# Editing a nanobody against CTN_0877

The target is the putative regulatory protein CTN_0877 from Thermotoga neapolitana: MYGLINIGFGNVIAGDRVIAIVNPESSPLKRMKDEAKIEGKLIDATYGRKTRSIIITDSNHIILSAIQPETIAQRFMENFYEIEKTLREGKK

The starting binder is a 115-residue nanobody: QLQLVESGGGLVQAGGSMRLSCAASRNIALFLPGWHRQAPGKQRELVAKIYRMVTLYADSVKGRFTISRDNTKNTVYLQMNSLKVEDTAVYYCAAINLERRERYWGQGTQVTVSS

In silico complex, binder last:
């Protein structure tokens, strides 16, 4: 459905499975990581760098990225770019 | 077909807040909604988009405006805080049907920010 989103260090994720992109400062990151890891649903794509984004999928996976949330959000929205070029206007 | 009806516009003092609402005639969750605005003599510009829980904002409104939606009410909102005179414009609700490749517009609601 949607394309892949680059989340740093050569890692990509399926854009159509993304539900939310959140700032670690707005959530209890340590607990979320521990719980996801126990359930086998933690994907750490930071390559040891500071976590800047937490990506939540419709499968309840938690994906950590060192890329800022705004940048990942823009890449997510770029999946609609080609469609926006071809839109026709709905009749009033 | 999709009809969009904006409400909530009006006159507000600079520094004030205002919330715009956009009621959709059918399930808005199937669309990519957004807000645009057009100041007198200028081209219509994107203000905010939302798809699922992912949001994107124009640089000029980041930190001041928040787009949200309530799928149970088929309504999209724009919360506007710390309003500036340059935010004066007609605000339009938009929604994209990705399957049909169509964009729909509301009639617009005037927001006037007085100094």

The nanobody's CDR2 lies along the target strand Ile19 to Ile21 and against a helix bearing Phe76, Met77, Phe80 and Glu84. CDR1 also reaches this helix, while CDR3 follows the target's tail from Leu87 onward. Numbering is sequential along each chain, with no antibody scheme.

All structures and binding outcomes here are computed, not measured. Each mutant is made from, and compared with, the working design, meaning the best design so far.

## CDR1 and CDR2 by the helix

What's the predicted binding outcome of L30G, in CDR1?

Result: An improvement, so L30G enters the working design. Neither Leu30 nor Gly30 touches the target consistently, and contacts do not explain the gain. Glycine may let the loop adopt a more suitable shape.

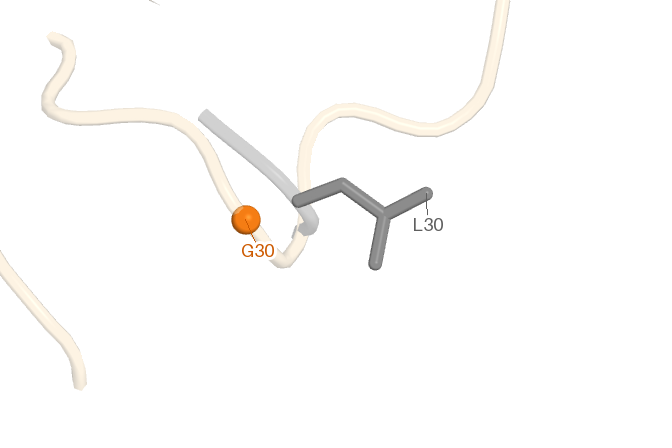
L30G, with no target residue near enough to draw; close-ups show old side chains in gray, new ones in orange and target residues in blue. Throughout, dashed lines are the polar contacts of just the one model drawn; the text goes by what most predictions agree on, which may be fewer bonds.

Does Y51L, in CDR2, weaken predicted binding?

Result: Yes, greatly, and Tyr51 stays. This tyrosine hydrogen-bonds to target Tyr2 and rests against target Phe76 and Phe80. Leucine has neither hydroxyl nor ring, and the mutant cannot be placed reliably on the target. In this sequence, the tyrosine appears to help seat CDR2.

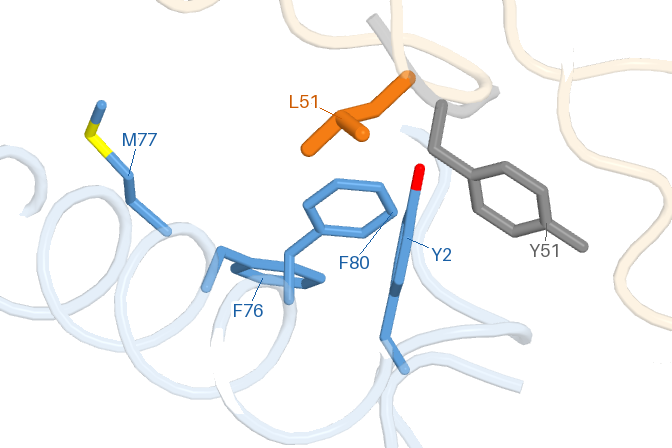
Y51L with target Tyr2, Phe76, Met77 and Phe80.

A basic question: what does I50L, in CDR2, do to predicted affinity?

Result: Reduces it sharply, so the edit is dropped. Ile50 only grazes target Met77, yet the mutant has no dependable binding arrangement. So faint a contact explains little. Isoleucine's branching close to the backbone may support the strand that presents its neighbours.

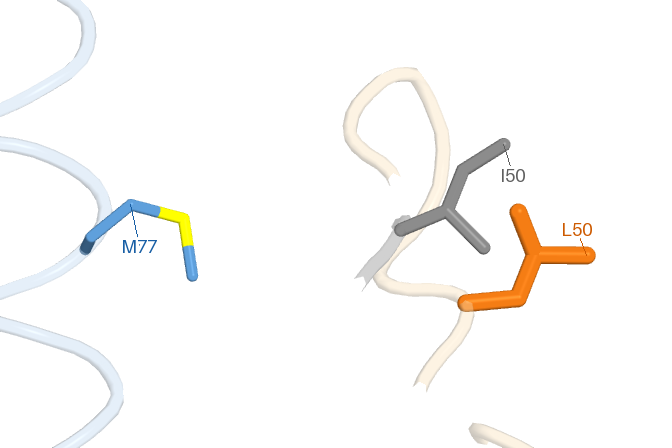
I50L with target Met77.

What's the modelled binding outcome of L32R, in CDR1?

Result: A large reduction, and Leu32 stays. Leucine lies against target Phe80, whereas the arginine mutant finds no convincing fit. A long, charged side chain probably suits this nonpolar surface poorly.

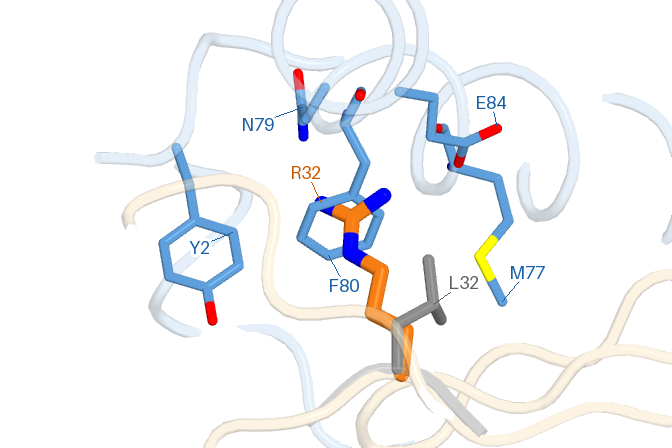
L32R overlaid on the earlier design's pose, with target Tyr2, Met77, Asn79, Phe80 and Glu84.

## CDR3 along the tail

Does R103W, in CDR3, weaken predicted binding?

Result: Yes, it does, and Arg103 is kept. Arginine touches target Leu87, forms a salt bridge with Glu89 and makes backbone hydrogen bonds with Arg88 and Gly90. Tryptophan retains only the Leu87 contact. Nearby, binder Leu98 leaves target Ile83, and binder Arg101 loses its hydrogen bonds to target Thr86 and Arg88. The bulky ring seems to disturb how the loop lies.

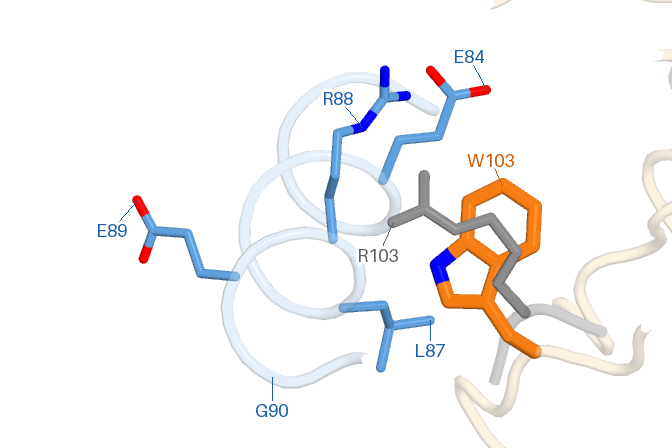
R103W with target Glu84, Leu87, Arg88, Glu89 and Gly90.

## Around the helix and strand

What does P33L, in CDR1, do to expected affinity?

Result: Raises it, and P33L joins L30G in the working design. Neither proline nor leucine makes a lasting target contact here, but binder Tyr51 now also meets target Met77. Removing proline's backbone constraint, or adding leucine's bulk, may reposition nearby interface residues.

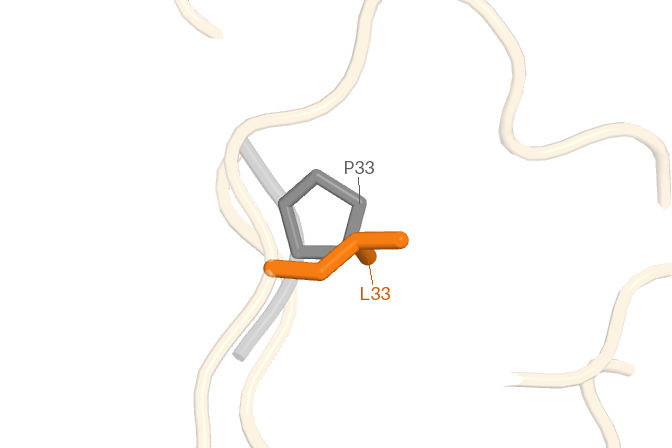
P33L, with no target residue near enough to draw.

What's the predicted binding outcome of L32D, in CDR1?

Result: A large reduction, so Leu32 remains. It now nestles against target Met77, Phe80 and Glu84, while the aspartate mutant has no trustworthy placement. Glu84 might repel aspartate, but positively charged arginine also fares badly, so the likelier common cause is the loss of a hydrophobic side chain.

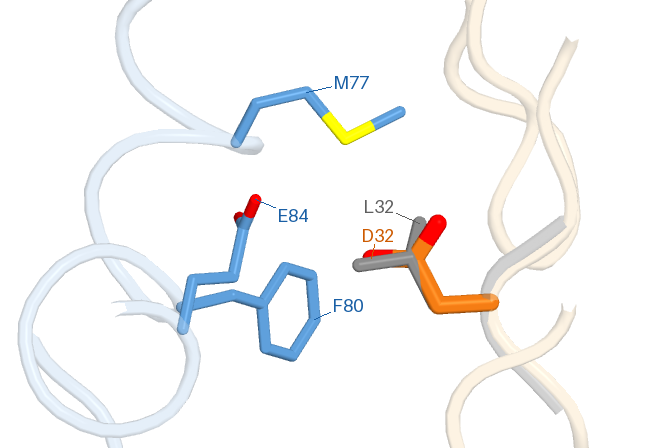
L32D overlaid on the earlier design's pose, with target Met77, Phe80 and Glu84.

Does V54G, in CDR2, weaken modelled binding?

Result: Yes, severely, and Val54 stays. Valine fits between Ala20 and Ile21 on the target strand and Ala73 and Phe76 on the helix. With glycine, no clear binding arrangement emerges. Removing the side chain probably empties this hydrophobic niche and may loosen CDR2.

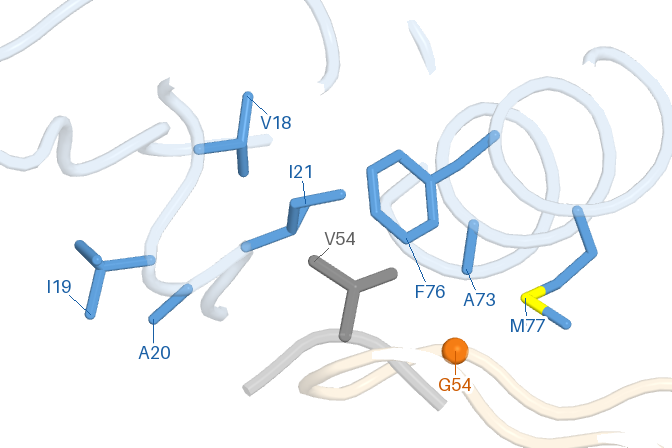
V54G with target residues including Ala20, Ile21, Ala73 and Phe76.

What does I96Y, in CDR3, do to predicted affinity?

Result: Reduces it greatly, so Ile96 is retained. Isoleucine makes a nonpolar contact with target Leu87, and the tyrosine mutant cannot be positioned with confidence. There may be too little room for a long aromatic side chain with a polar tip.

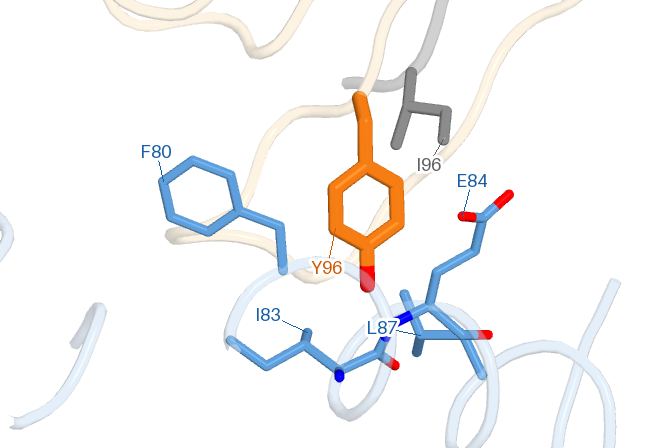
I96Y with target Phe80, Ile83, Glu84 and Leu87.

What's the computed binding outcome of R52F, in CDR2?

Result: A large reduction, and the edit is discarded. Arg52 leans on target Ile19 and hydrogen-bonds to the backbone of target Asp16 and Val18. Phenylalanine's ring cannot donate those bonds, which may be why the mutant lacks a reliable fit.

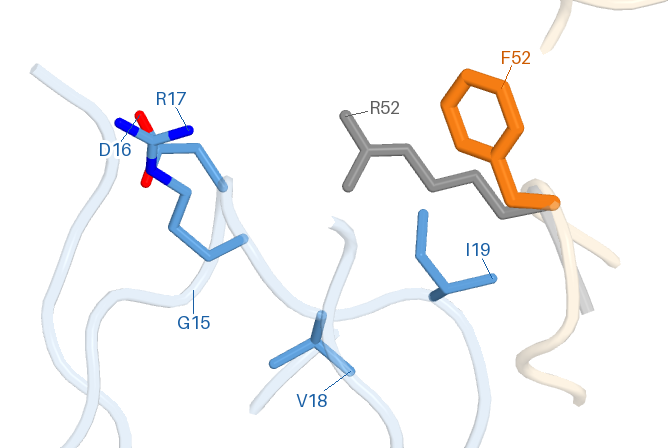
R52F overlaid on the earlier design's pose, with target Gly15 through Ile19.

Does K49V, in CDR2, weaken predicted binding?

Result: Yes, by a wide margin, and Lys49 stays. Lysine lies against target Met77 and forms a salt bridge with target Glu84, while the valine mutant's placement is uncertain. This spot appears to suit a long hydrocarbon stem with a positive tip, and valine has neither the reach nor the charge.

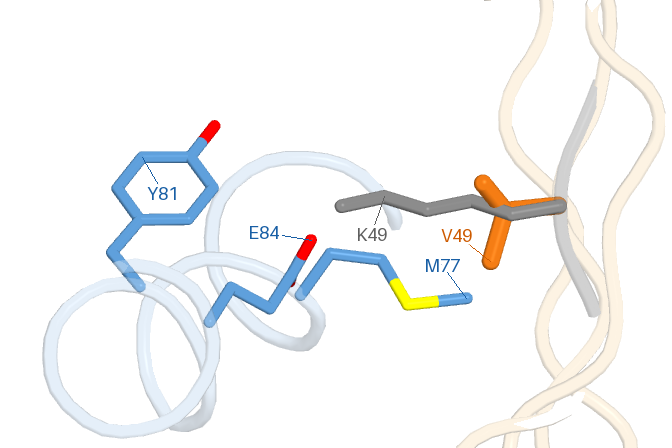
K49V overlaid on the earlier design's pose, with target Met77, Tyr81 and Glu84.

What does R52V, in CDR2, do to expected affinity?

Result: Reduces it steeply, so Arg52 remains. Valine still touches target Ile19 but loses the hydrogen bonds to Asp16 and Val18, suggesting that nonpolar contact is not enough here. Binder Tyr51 also parts from target Met77, binder Trp105 loses its hydrogen bond to target Glu89, and binder Arg100 approaches the similarly charged target Arg88.

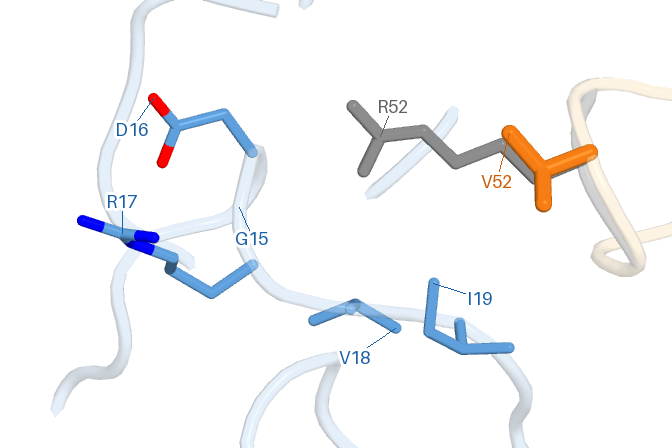
R52V with target Gly15 through Ile19.

## The tail and the rim of the site

What's the predicted binding outcome of R103L, in CDR3?

Result: No meaningful shift, and the working design keeps Arg103. Leucine touches target Leu87 and Arg88 but gives up arginine's salt bridge and backbone hydrogen bonds. Binder Arg101 loses its bonds to target Thr86 and Arg88, and binder Glu102 leaves target Arg88, while binder Ile96 gains contact with target Glu84. Since R103W shares most of these losses, its poorer showing may owe more to tryptophan's size than to the missing bonds.

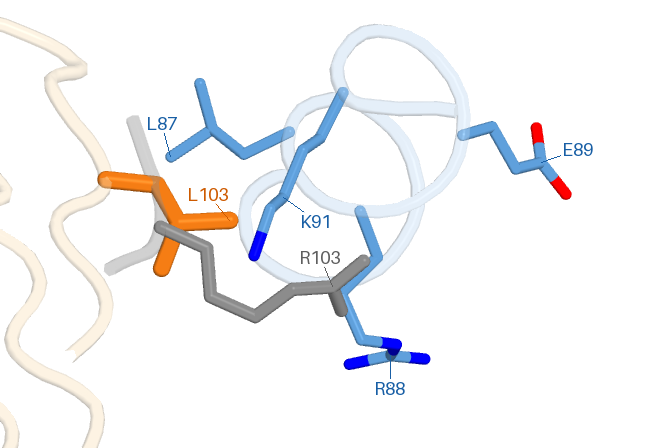
R103L with target Leu87, Arg88, Glu89 and Lys91.

Does T55Y, in CDR2, weaken modelled binding?

Result: No, predicted binding looks unaffected, and the edit is not carried forward. Thr55 brushes target Ala73 and Met77, and tyrosine only skims Ala73. The side chain probably points away from the closely fitted surface.

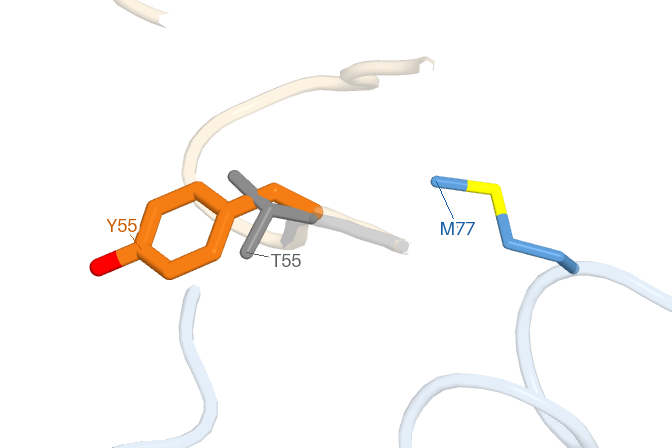
T55Y with target Met77.

What does E102R, in CDR3, do to predicted affinity?

Result: Leaves it about the same, so Glu102 stays. Glutamate rests against target Arg88, while arginine makes only glancing contact with target Leu87, Arg88 and Glu89. Tolerance of a charge reversal suggests that this side chain contributes little.

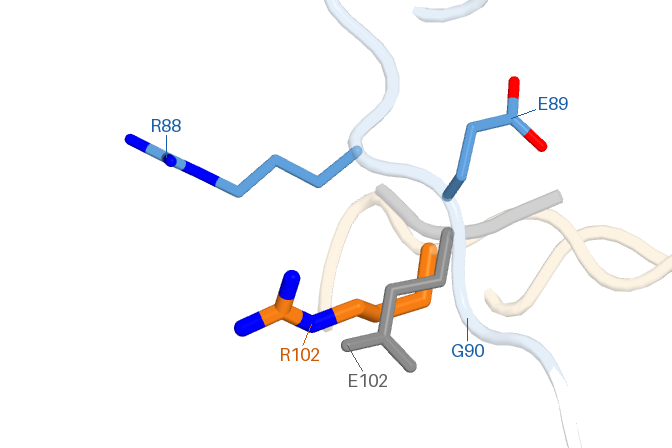
E102R with target Arg88, Glu89 and Gly90.

## CDR2 between helix and strand

What's the predicted binding outcome of the CDR2 edit Y51L, now with Leu33 present?

Result: A large improvement, and Y51L enters the working design. Before the edit, Tyr51 touches target Phe76, Met77 and Phe80 but no longer hydrogen-bonds to target Tyr2. Leucine keeps those helix contacts and also meets Tyr2, as binder Arg52 now does. The gain comes despite binder Leu98 leaving target Ile83 and binder Trp105 losing its bond to target Glu89.

The earlier Y51L mutant differs from this one only in having Pro33, so the reversal depends on P33L. Plausibly, that edit reshapes the surroundings so that the smaller leucine fits more closely among the target's aromatic rings.

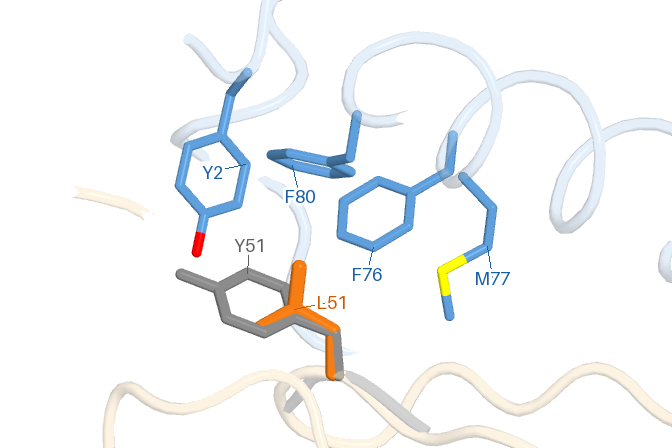
Y51L with target Tyr2, Phe76, Met77 and Phe80.

Does K49V weaken predicted binding with Leu51 nearby in CDR2?

Result: Yes, greatly, and Lys49 is kept. Lysine still contacts target Met77 and pairs with target Glu84, and the valine mutant again has no convincing placement. The apparent need for reach and charge holds in both backgrounds.

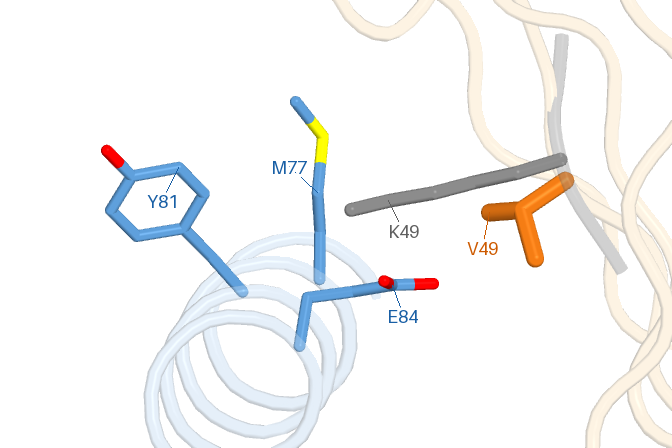
K49V with target Met77, Tyr81 and Glu84.

What does R52Q, in CDR2, do to expected affinity?

Result: Reduces it, so Arg52 stays. Glutamine keeps the contact with target Ile19 but loses Tyr2 and the hydrogen bonds to the Asp16 and Val18 backbone. Binder Arg100 again approaches target Arg88. Glutamine can donate hydrogen bonds but is probably too short to make these. Its penalty is milder than that of phenylalanine or valine, though the changed background clouds that comparison.

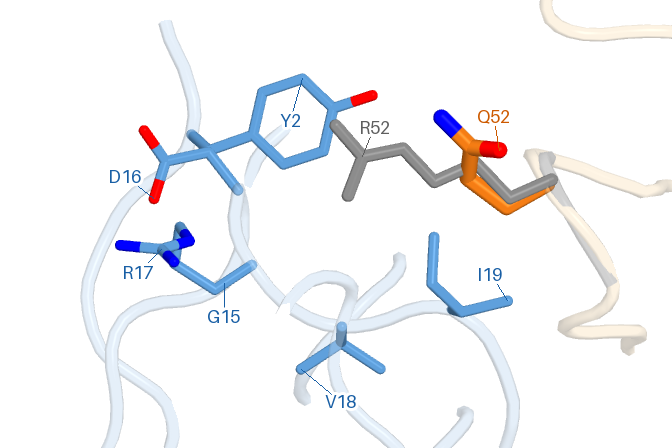
R52Q with target Tyr2 and Gly15 through Ile19.

## The whole interface

The best design carries L30G, P33L and Y51L. It has a confidently modelled interface and is predicted to bind far better than the starting nanobody.

Its sequence is: QLQLVESGGGLVQAGGSMRLSCAASRNIAGFLLGWHRQAPGKQRELVAKILRMVTLYADSVKGRFTISRDNTKNTVYLQMNSLKVEDTAVYYCAAINLERRERYWGQGTQVTVSS

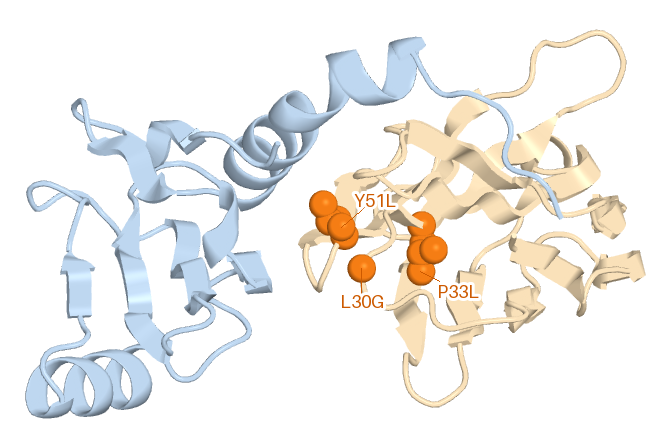
The final complex, with the target in pale blue, the binder in pale orange and the L30G, P33L and Y51L sites as orange spheres.

The predictions favor a hydrophobic centre of medium-sized binder side chains: Leu32 and Leu51 against the target helix, Val54 between helix and strand, and Ile96 beside target Leu87. Around it they favor long, positive side chains, with Lys49 reaching target Glu84 and Arg52 reaching the target backbone at Asp16 and Val18. They also prefer binder Gly30, Leu33 and Ile50, which make little or no contact, and they favor Leu51 only once Leu33 is present.

The edits to avoid, by these predictions, put a charge at binder position 32, leucine at 50, glycine at 54, a large ring at 96 or 103, or a shorter, uncharged side chain at 49 or 52. Tyrosine at 55, arginine at 102 and leucine at 103 are each tolerated, with no expected gain in binding.